The starting design is a 121-residue nanobody modelled against a DUF429 domain-containing protein from Bacteroidota. It sits with CDR3 reaching into an acidic site, while CDR1, CDR2 and part of the framework cover a neighbouring aromatic surface.

Target sequence: MRVAGIDYGSKHAGTTVVAGFNGSSITLVQSAKKEDADLFILKWARQYHPAFIFLDAPLSLPGKYRYPDHYEDYFYRKADRALGAMSPMFLGGLSARAMQLAEQLRAMNIEVWEAYPAYLAKILELGPERYKKREEDIPAIRQQLEAHLPEGCCPERVSSWHQIDALLALITGLRYSRKEHLTFGQVEEGLIIV

Starting nanobody sequence: QVQLVESGGGLVQAGGSLRLSCAASGFILNIVLTHWYRQAPGKEREWVAAITISSGATHYADSVKGRFTISRDNAKNTVYLQMNSLKPEDTAVYYCNVDKQVGKRSREEYWGQGTQVTVSS

Predicted structure:
């Protein structure tokens, strides 16, 4: 079963990374600077046909907007508060792009879940003093991730925190497939898988 | 770190007014949202009002709409809560809370010590 994790970046910054696992190997692909990251993901998905995508971006808004009698929080979903994630309302266009992208991917019969690499990094004990602090720590973090990926599958060249986060989103998907994942939030307002 | 100091609480008769202040200091870059919360004796902490730092947009709980106004003075890094037409039900400790964005989508949260508001009938 093919699973992918995506670190979802700004539309044209060239910082969007897809980590795909096909059952035997992991590939990392990254959008180019000035390339439309959403079209990049859609093109990749049409060729790769993943069953599941774990996307590091909000896929919903706080429940207040659809279910005002049942929710009071204008800014945060319960999943956001549980994980220390920023409100979907303050991420610029990221949340809107991600929700539209998820709709398009689901129309291709791909199951799309929200991941949160920062919390998984905590669970995997990557160290708050190293994770996403300095680029010279990336090789050590890559080495730690080997234990959480299929044997011999961890990519040799990992040179950015975007690539680390895509791998963490992929690890979320692998944990999901083994039923070892954690789930935060409420179905009606959106779940985050870790 | 961010430090928050609330002030302006006190005792006031029903129908009166108070203005609360929340002064922020320290590493205040990337604060995106300031809230006021309150907690009455024996009750859970409840949200009262919020102001977004970039746009100045304001939001209020239904129980305080039309009576309370949240505002900011960016030069002083201070957010205010003007409370008018106070009722005994507004009696609570009022807390300032800020959300600071870290990285792409992570949040750090800071709280003040609280300031007591007592509304006598």
């Amino acid at each position: 079963m093919r699973v992918a994790g995506i670190d979802y970046g700004s539309k044209h910054a060239g910082t969007t990374v897809v980590a795909g696992f096909n059952g035997s190997s992991i590939t990392l692909v990254q959008s180019a600077k000035k390339e439309d990251a959403d079209l990049f993901i859609l093109k990749w998905a049409r060729q790769y046909h993943p069953a599941f995508i774990f996307l590091d971006a909000p896929l919903s808004l706080p429940g207040k907007y659809r279910y005002p009698d049942h929710y009071e929080d204008y800014f945060y979903r319960k999943a956001d508060r549980a994980l220390g994630a920023m409100s979907p309302m303050f991420l610029g266009g990221l949340s809107a792009r991600a929700m539209q992208l998820a709709e398009q991917l689901r129309a291709m019969n791909i199951e799309v879940w929200e991941a949160y690499p920062a919390y998984l990094a905590k669970i995997l004990e990557l160290g708050p003093e190293r994770y996403k602090k300095r680029e010279e720590d990336i090789p050590a973090i890559r080495q730690q991730l080997e234990a959480h990926l299929p044997e011999g599958c961890c990519p040799e060249r990992v040179s950015s925190w975007h690539q680390i986060d895509a791998l963490l989103a992929l690890i979320t998907g692998l944990r999901y497939s083994r039923k070892e994942h954690l789930t935060f939030g409420q179905v009606e307002e959106g779940l985050i898988i870790v | 770190q961010v430090q928050l100091v609330e002030s302006g609480g006190g005792l006031v008769q029903a129908g009166g007014s108070l203005r609360l202040s929340c002064a922020a200091s320290g590493f205040i870059l990337n604060i995106v949202l300031t809230h006021w919360y309150r907690q009455a004796p024996g009750k859970e902490r409840e949200w009262v009002a919020a102001i977004t730092i970039s746009s100045g947009a304001t939001h209020y709980a239904d129980s305080v709409k039309g009576r309370f106004t949240i505002s900011r003075d960016n030069a002083k890094n201070t957010v205010y809560l003007q409370m008018n037409s106070l009722k005994p039900e507004d009696t609570a400790v009022y807390y300032c809370n800020v959300d600071k964005q870290v990285g792409k989508r992570s949040r750090e949260e800071y709280w003040g010590q609280g300031t007591q508001v007592t509304v006598s009938s």

Residues are numbered sequentially along each chain, without an antibody numbering scheme. All structures and binding effects described here come from computation, and however plausible, they remain predictions.

In CDR3, K104 forms salt bridges with target D7 and D56, and R105 with target D56 and E114. The binder's D99, Q101, S106 and R107 meet target Y76, G84 to M86, and Y116. Its V32, L33, H35, W47, A50, T52 and H59 spread over target Y74, F75, M86 and F90. Each design below is made from and compared with the template, meaning the best design so far, which at first is the starting nanobody.

The first design, D99F, underperforms the template in silico by a wide margin. The CDR3 aspartate lies against target Y76 and hydrogen bonds to it, whereas phenylalanine yields no reliable model of the complex. The loss of the polar partner, the added bulk or both could be responsible.

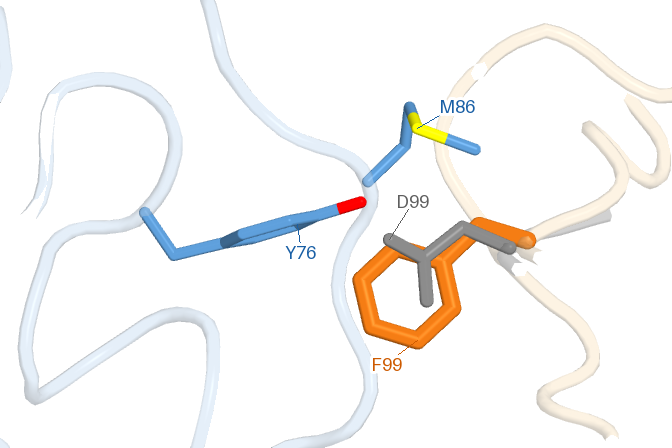
D99F beside target Y76 and M86, with the old side chain in gray, the new one in orange and target residues in blue. Here and below, any dashes link polar atoms that lie close in one sampled model; the text counts only contacts that most of the models share.

K100R, also in CDR3, is expected to make little difference. Lysine and arginine both only graze target M86, so the change exchanges one positive side chain for another at the edge of the interface. Binder R107 loses some contact with target G84 and A85, without evident cost.

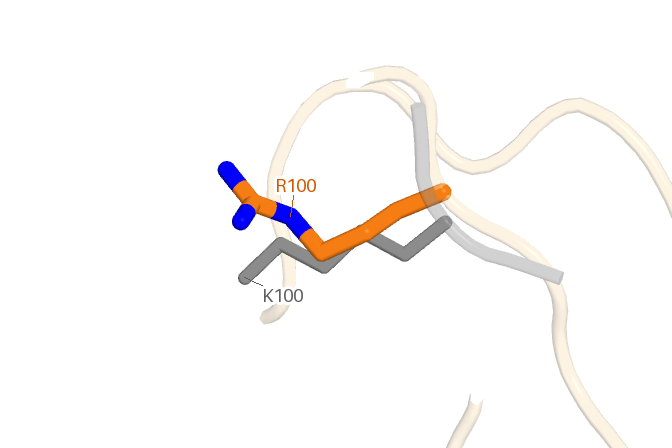
The K100R change, with no target residue near enough to be drawn.

In CDR1, L33W is expected to hurt. Tryptophan rests against the same target rings as leucine, F75 and F90, and binder W47 and R105 even gain contacts. The contacts do not explain the decline, although the larger ring may fit this space less comfortably.

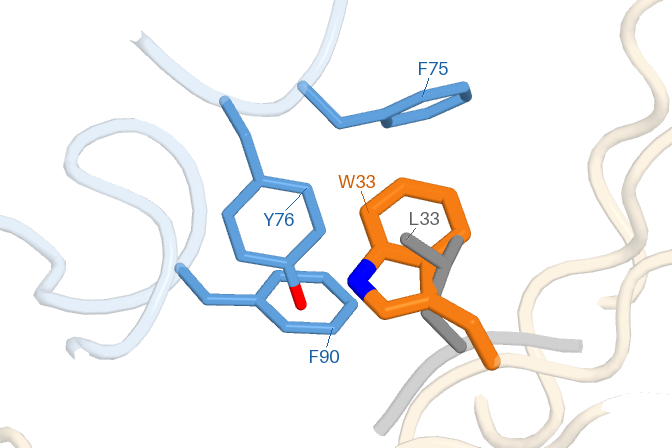
L33W with target F75, Y76 and F90.

The design carrying R105V underperforms badly in silico. Besides pairing with target D56 and E114, the arginine runs along target A57, P58, L91 and Y116 and hydrogen bonds to the backbone of M86 and A115. With valine, the nanobody cannot be placed with confidence. A short, uncharged side chain presumably cannot span this pocket or satisfy its acids.

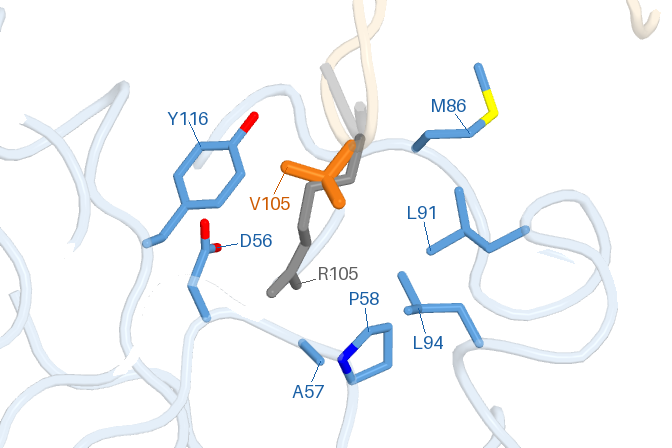
R105V among target D56, A57, P58, M86, L91 and Y116.

One position earlier, K104F is predicted to hurt. Lysine bridges target D7 and D56 and donates hydrogen bonds to the backbone of Y8 and D56. Phenylalanine replaces these with nonpolar contact against target D56 and L94, and binder R105 loses its bond to target A115. The ring finds room but appears to be a poor substitute for a charge between carboxylates.

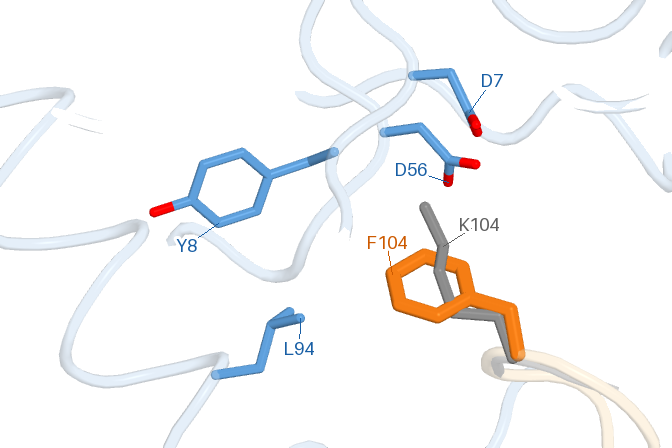
K104F near target D7, Y8, D56 and L94.

R107F performs on a par with the template in silico. The CDR3 arginine lies across target Y76, G84 and M86, close to the like charge of target R81. Phenylalanine covers the same surface plus A85, keeps the backbone hydrogen bond with G84 and removes the charge, but gives up a hydrogen bond to the A85 backbone. These gains and losses may cancel.

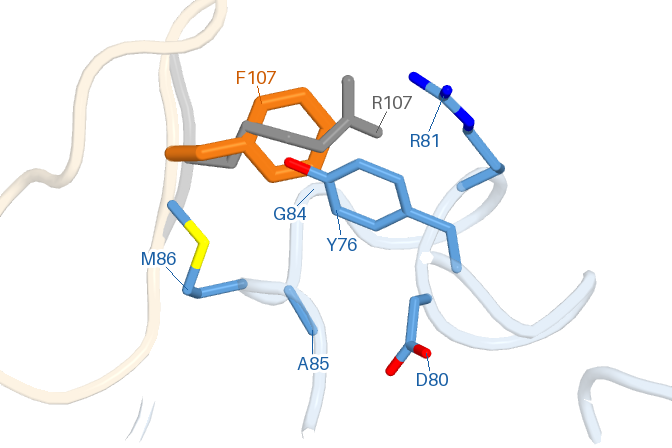
R107F with target Y76, R81, G84, A85 and M86.

The combination L33K/T52S/Q101Y is expected to hurt severely. In the template, L33 and T52 both touch target F75 and F90, and Q101 touches target M86, but the new design has no dependable binding geometry. It puts a charge against aromatic rings, removes a methyl group and adds a bulky ring, and these effects cannot be separated.

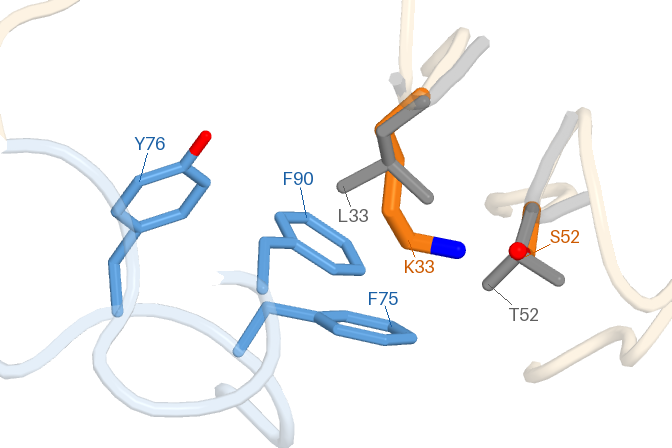
The L33K and T52S changes near target F75, Y76 and F90.

K100I/Q101M/S106M leaves predicted binding about where it was. Binder position 100 still only brushes target M86, while M101 extends the glutamine's contact with M86 to target F90 and L91. M106 trades the serine's hydrogen bond to target Y116 for contact with A118. A gain at one position could be hiding a loss at another.

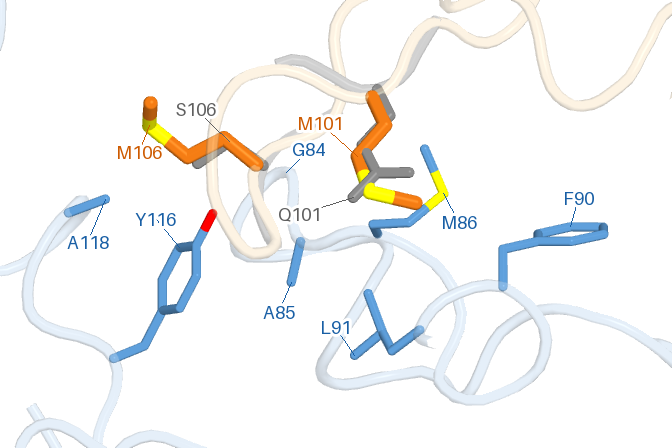
Q101M and S106M with target M86, F90, L91, Y116 and A118.

With H59Y/R105E/R107T, the design falls far below the template in silico. No credible pose remains to preserve the contacts of H59 with target F75, R105 with the acidic pocket, or R107 with target G84 to M86. A glutamate facing target D56 and E114 is a likely cause, given the earlier R105V result, though the other changes may contribute.

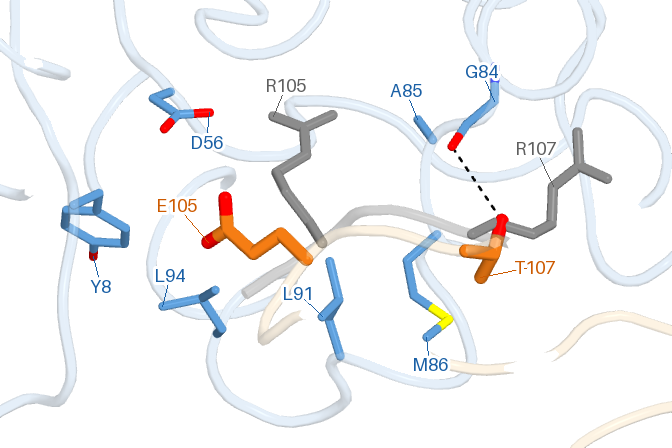
R105E and R107T near target D56, G84, A85, M86 and L91.

V32S/L33F/A50V underperforms in silico. S32 keeps the valine's contact with target F90 but loses M86, F33 adds target Y76 and S87 to the leucine's F75 and F90, and V50 stays against F75. Binder T52 also loses contact with target F90. No single change can be blamed, but as with L33W, an aromatic residue at position 33 accompanies a poorer result.

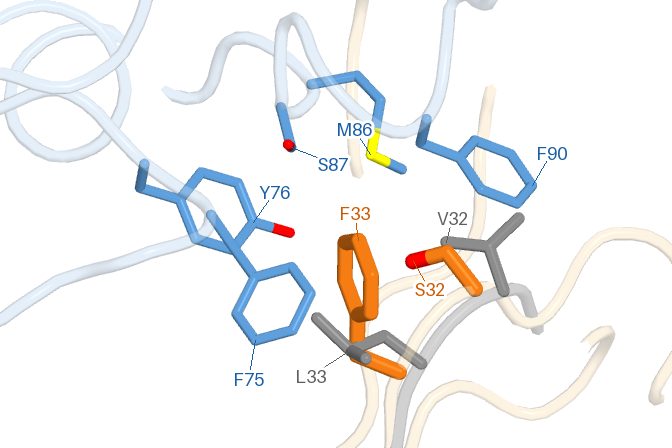
V32S and L33F with target F75, Y76, M86, S87 and F90.

A50F, in CDR2, is expected to be neutral. The ring touches target F75 as alanine does, while binder H59 loses its own contact with F75 and binder R107 loses some with target G84 and A85. The larger side chain may simply take over surface that its neighbour already covered.

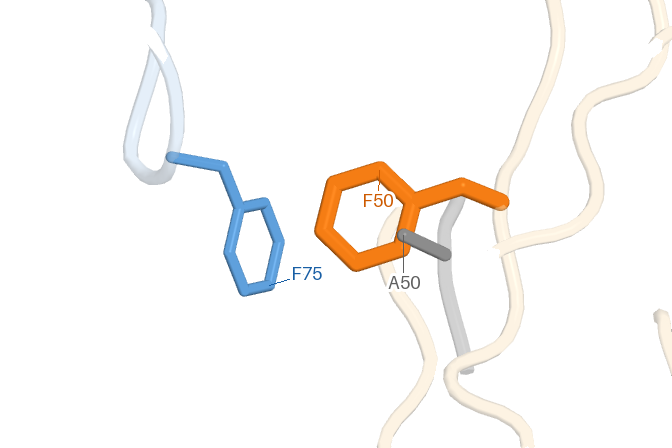
A50F next to target F75.

The CDR3 change Q101L outperforms the template in silico. Both glutamine and leucine lie against target M86, so no new contact accounts for the gain. A plausible reading is that a compact hydrocarbon suits the methionine and its nonpolar surroundings better than an amide, which must shed water to sit there. This design becomes the template.

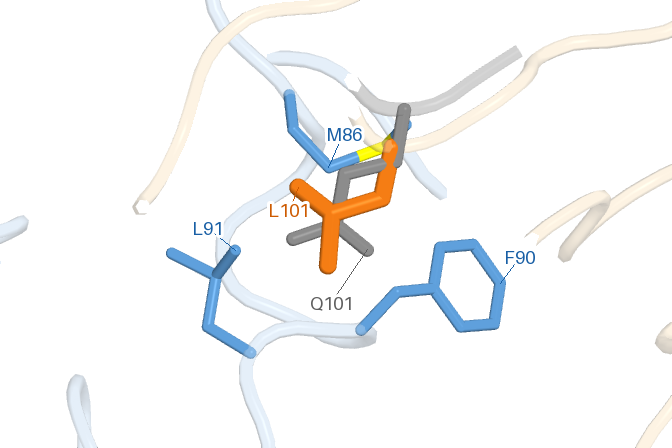
Q101L with target M86, F90 and L91.

On that background, R107Y is expected to help. Tyrosine keeps the arginine's contacts with target Y76, G84 and M86, including the backbone hydrogen bond to G84, and adds A85. It also replaces the like-charge approach to target R81 with a hydrogen bond. Phenylalanine was neutral here, which points to the hydroxyl as the useful feature, although that comparison used the earlier template. The template now carries Q101L/R107Y.

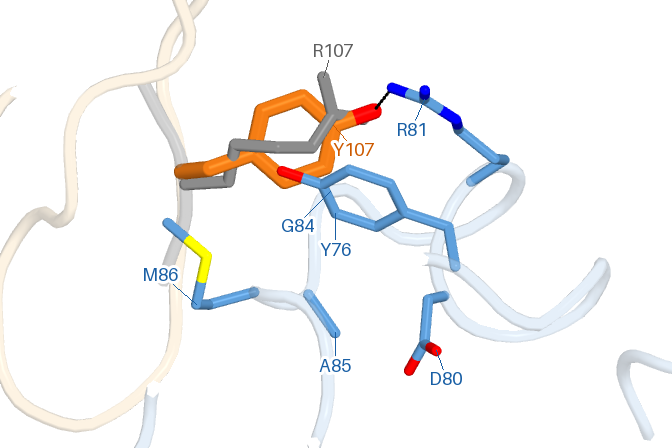
R107Y with target Y76, R81, G84, A85 and M86.

S106T neither helps nor hurts appreciably in silico. Threonine preserves the serine's hydrogen bond to target Y116, and binder R105 gains a backbone hydrogen bond to the same residue. The extra methyl group seems to be tolerated without adding much.

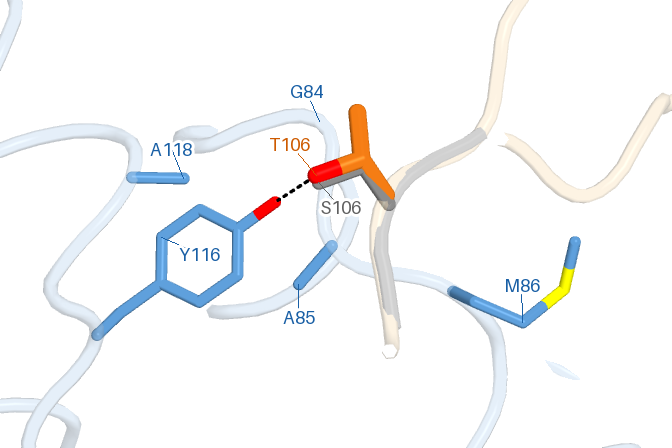
S106T near target M86, Y116 and A118.

A large loss of predicted binding follows from R105Y. The arginine's salt bridges to target D56 and E114 give way to a complex that cannot be modelled reliably. Tyrosine offers size and a hydrogen-bonding group, yet it fares poorly, as valine did. The pocket probably needs a positive charge at the end of a long, flexible chain.

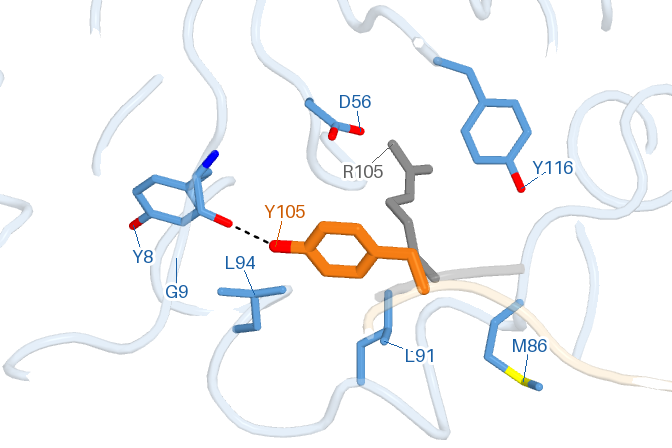
R105Y among target Y8, D56, M86, L91 and Y116.

I31N/V32Y/V102I is expected to hurt. In CDR1, N31 skims target F90 where isoleucine made no stable contact, while Y32 gives up the valine's hold on target M86 and F90 for a glancing touch of F90. Binder position 102 stays off the target, and T52 loses target F90. Binder W47 gains contact with target Y74, and D99 a salt bridge with target R81, but these apparently do not compensate. Poorer coverage of F90 may matter, though no change is isolated.

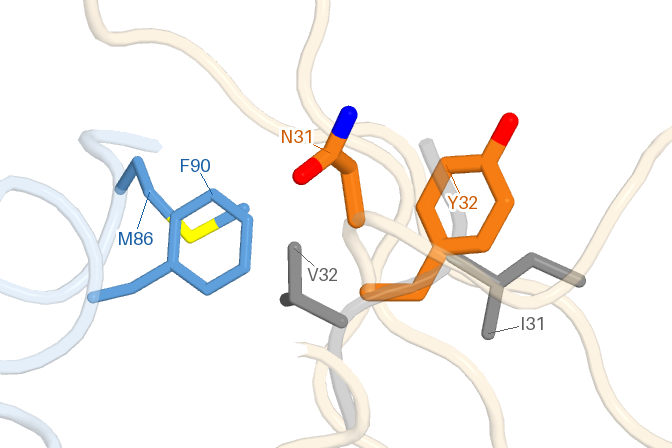
I31N and V32Y beside target M86 and F90.

The design with I31N/T52I/I53N outperforms the template in silico. N31 again skims target F90, and position 53 in CDR2 has no lasting contact before or after. I52 touches target F75 and F90 as threonine did, now with a wholly nonpolar side chain. Binder V32 leaves target M86 and F90, L33 shifts from F90 to Y76, and the W47 contact with target Y74 and the D99 salt bridge with target R81 appear again.

Because I31N and those last contacts also occur in the preceding, poorer design, they do not guarantee a gain. Isoleucine against the aromatic rings is an attractive explanation, but the credit belongs to the set, and all three changes enter the template.

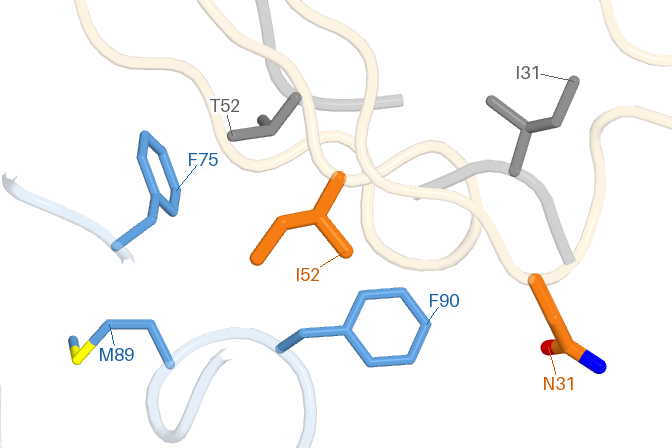
I31N and T52I with target F75, M89 and F90.

L101F is expected to hurt substantially. In this template the leucine touches both target M86 and F90, and phenylalanine does the same. Binder L33 regains target F90 and R105 adds a backbone hydrogen bond to target Y116, but Y107 loses target M86. These shifts hardly explain so large a drop. The ring may crowd the space around M86, which would also fit the poor result of the combination containing Q101Y.

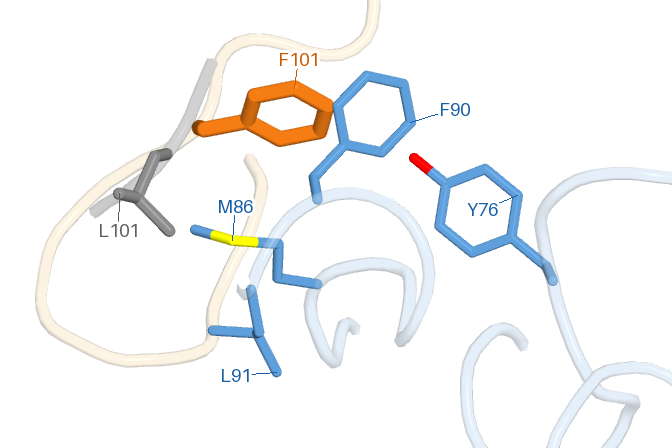
L101F with target Y76, M86, F90 and L91.

The best design overall is I31N/T52I/I53N/Q101L/R107Y, which far outperforms the starting nanobody in silico and has a confidently predicted interface.

Final nanobody sequence: QVQLVESGGGLVQAGGSLRLSCAASGFILNNVLTHWYRQAPGKEREWVAAIINSSGATHYADSVKGRFTISRDNAKNTVYLQMNSLKPEDTAVYYCNVDKLVGKRSYEEYWGQGTQVTVSS

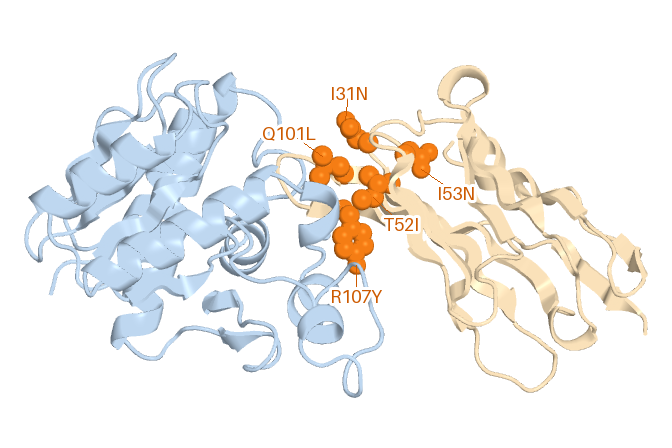
The final complex, with the target in pale blue, the binder in pale orange and side chains that differ from the start as orange spheres.

For this target, the predictions favor a CDR3 that brings positive charge to the acidic site, with K104 facing target D7 and D56 and R105 reaching target D56 and E114. They also favor keeping D99 beside target Y76 and R81, a medium-sized aliphatic residue such as leucine at 101 against target M86 and F90, and tyrosine at 107 to cover target G84 to M86 and hydrogen bond with R81. Serine or threonine at 106 serves target Y116 about equally well.

Over target Y74, F75 and F90, the preferred design keeps L33, H35, W47 and H59 and uses isoleucine at 52, the last supported only together with N31 and N53. Binder positions 50 and 100 tolerate the changes tried singly. The predictions argue against removing the charge at 104 or 105 and against aromatic side chains at 33, 99 or 101, even where a larger ring appears to keep or add contacts.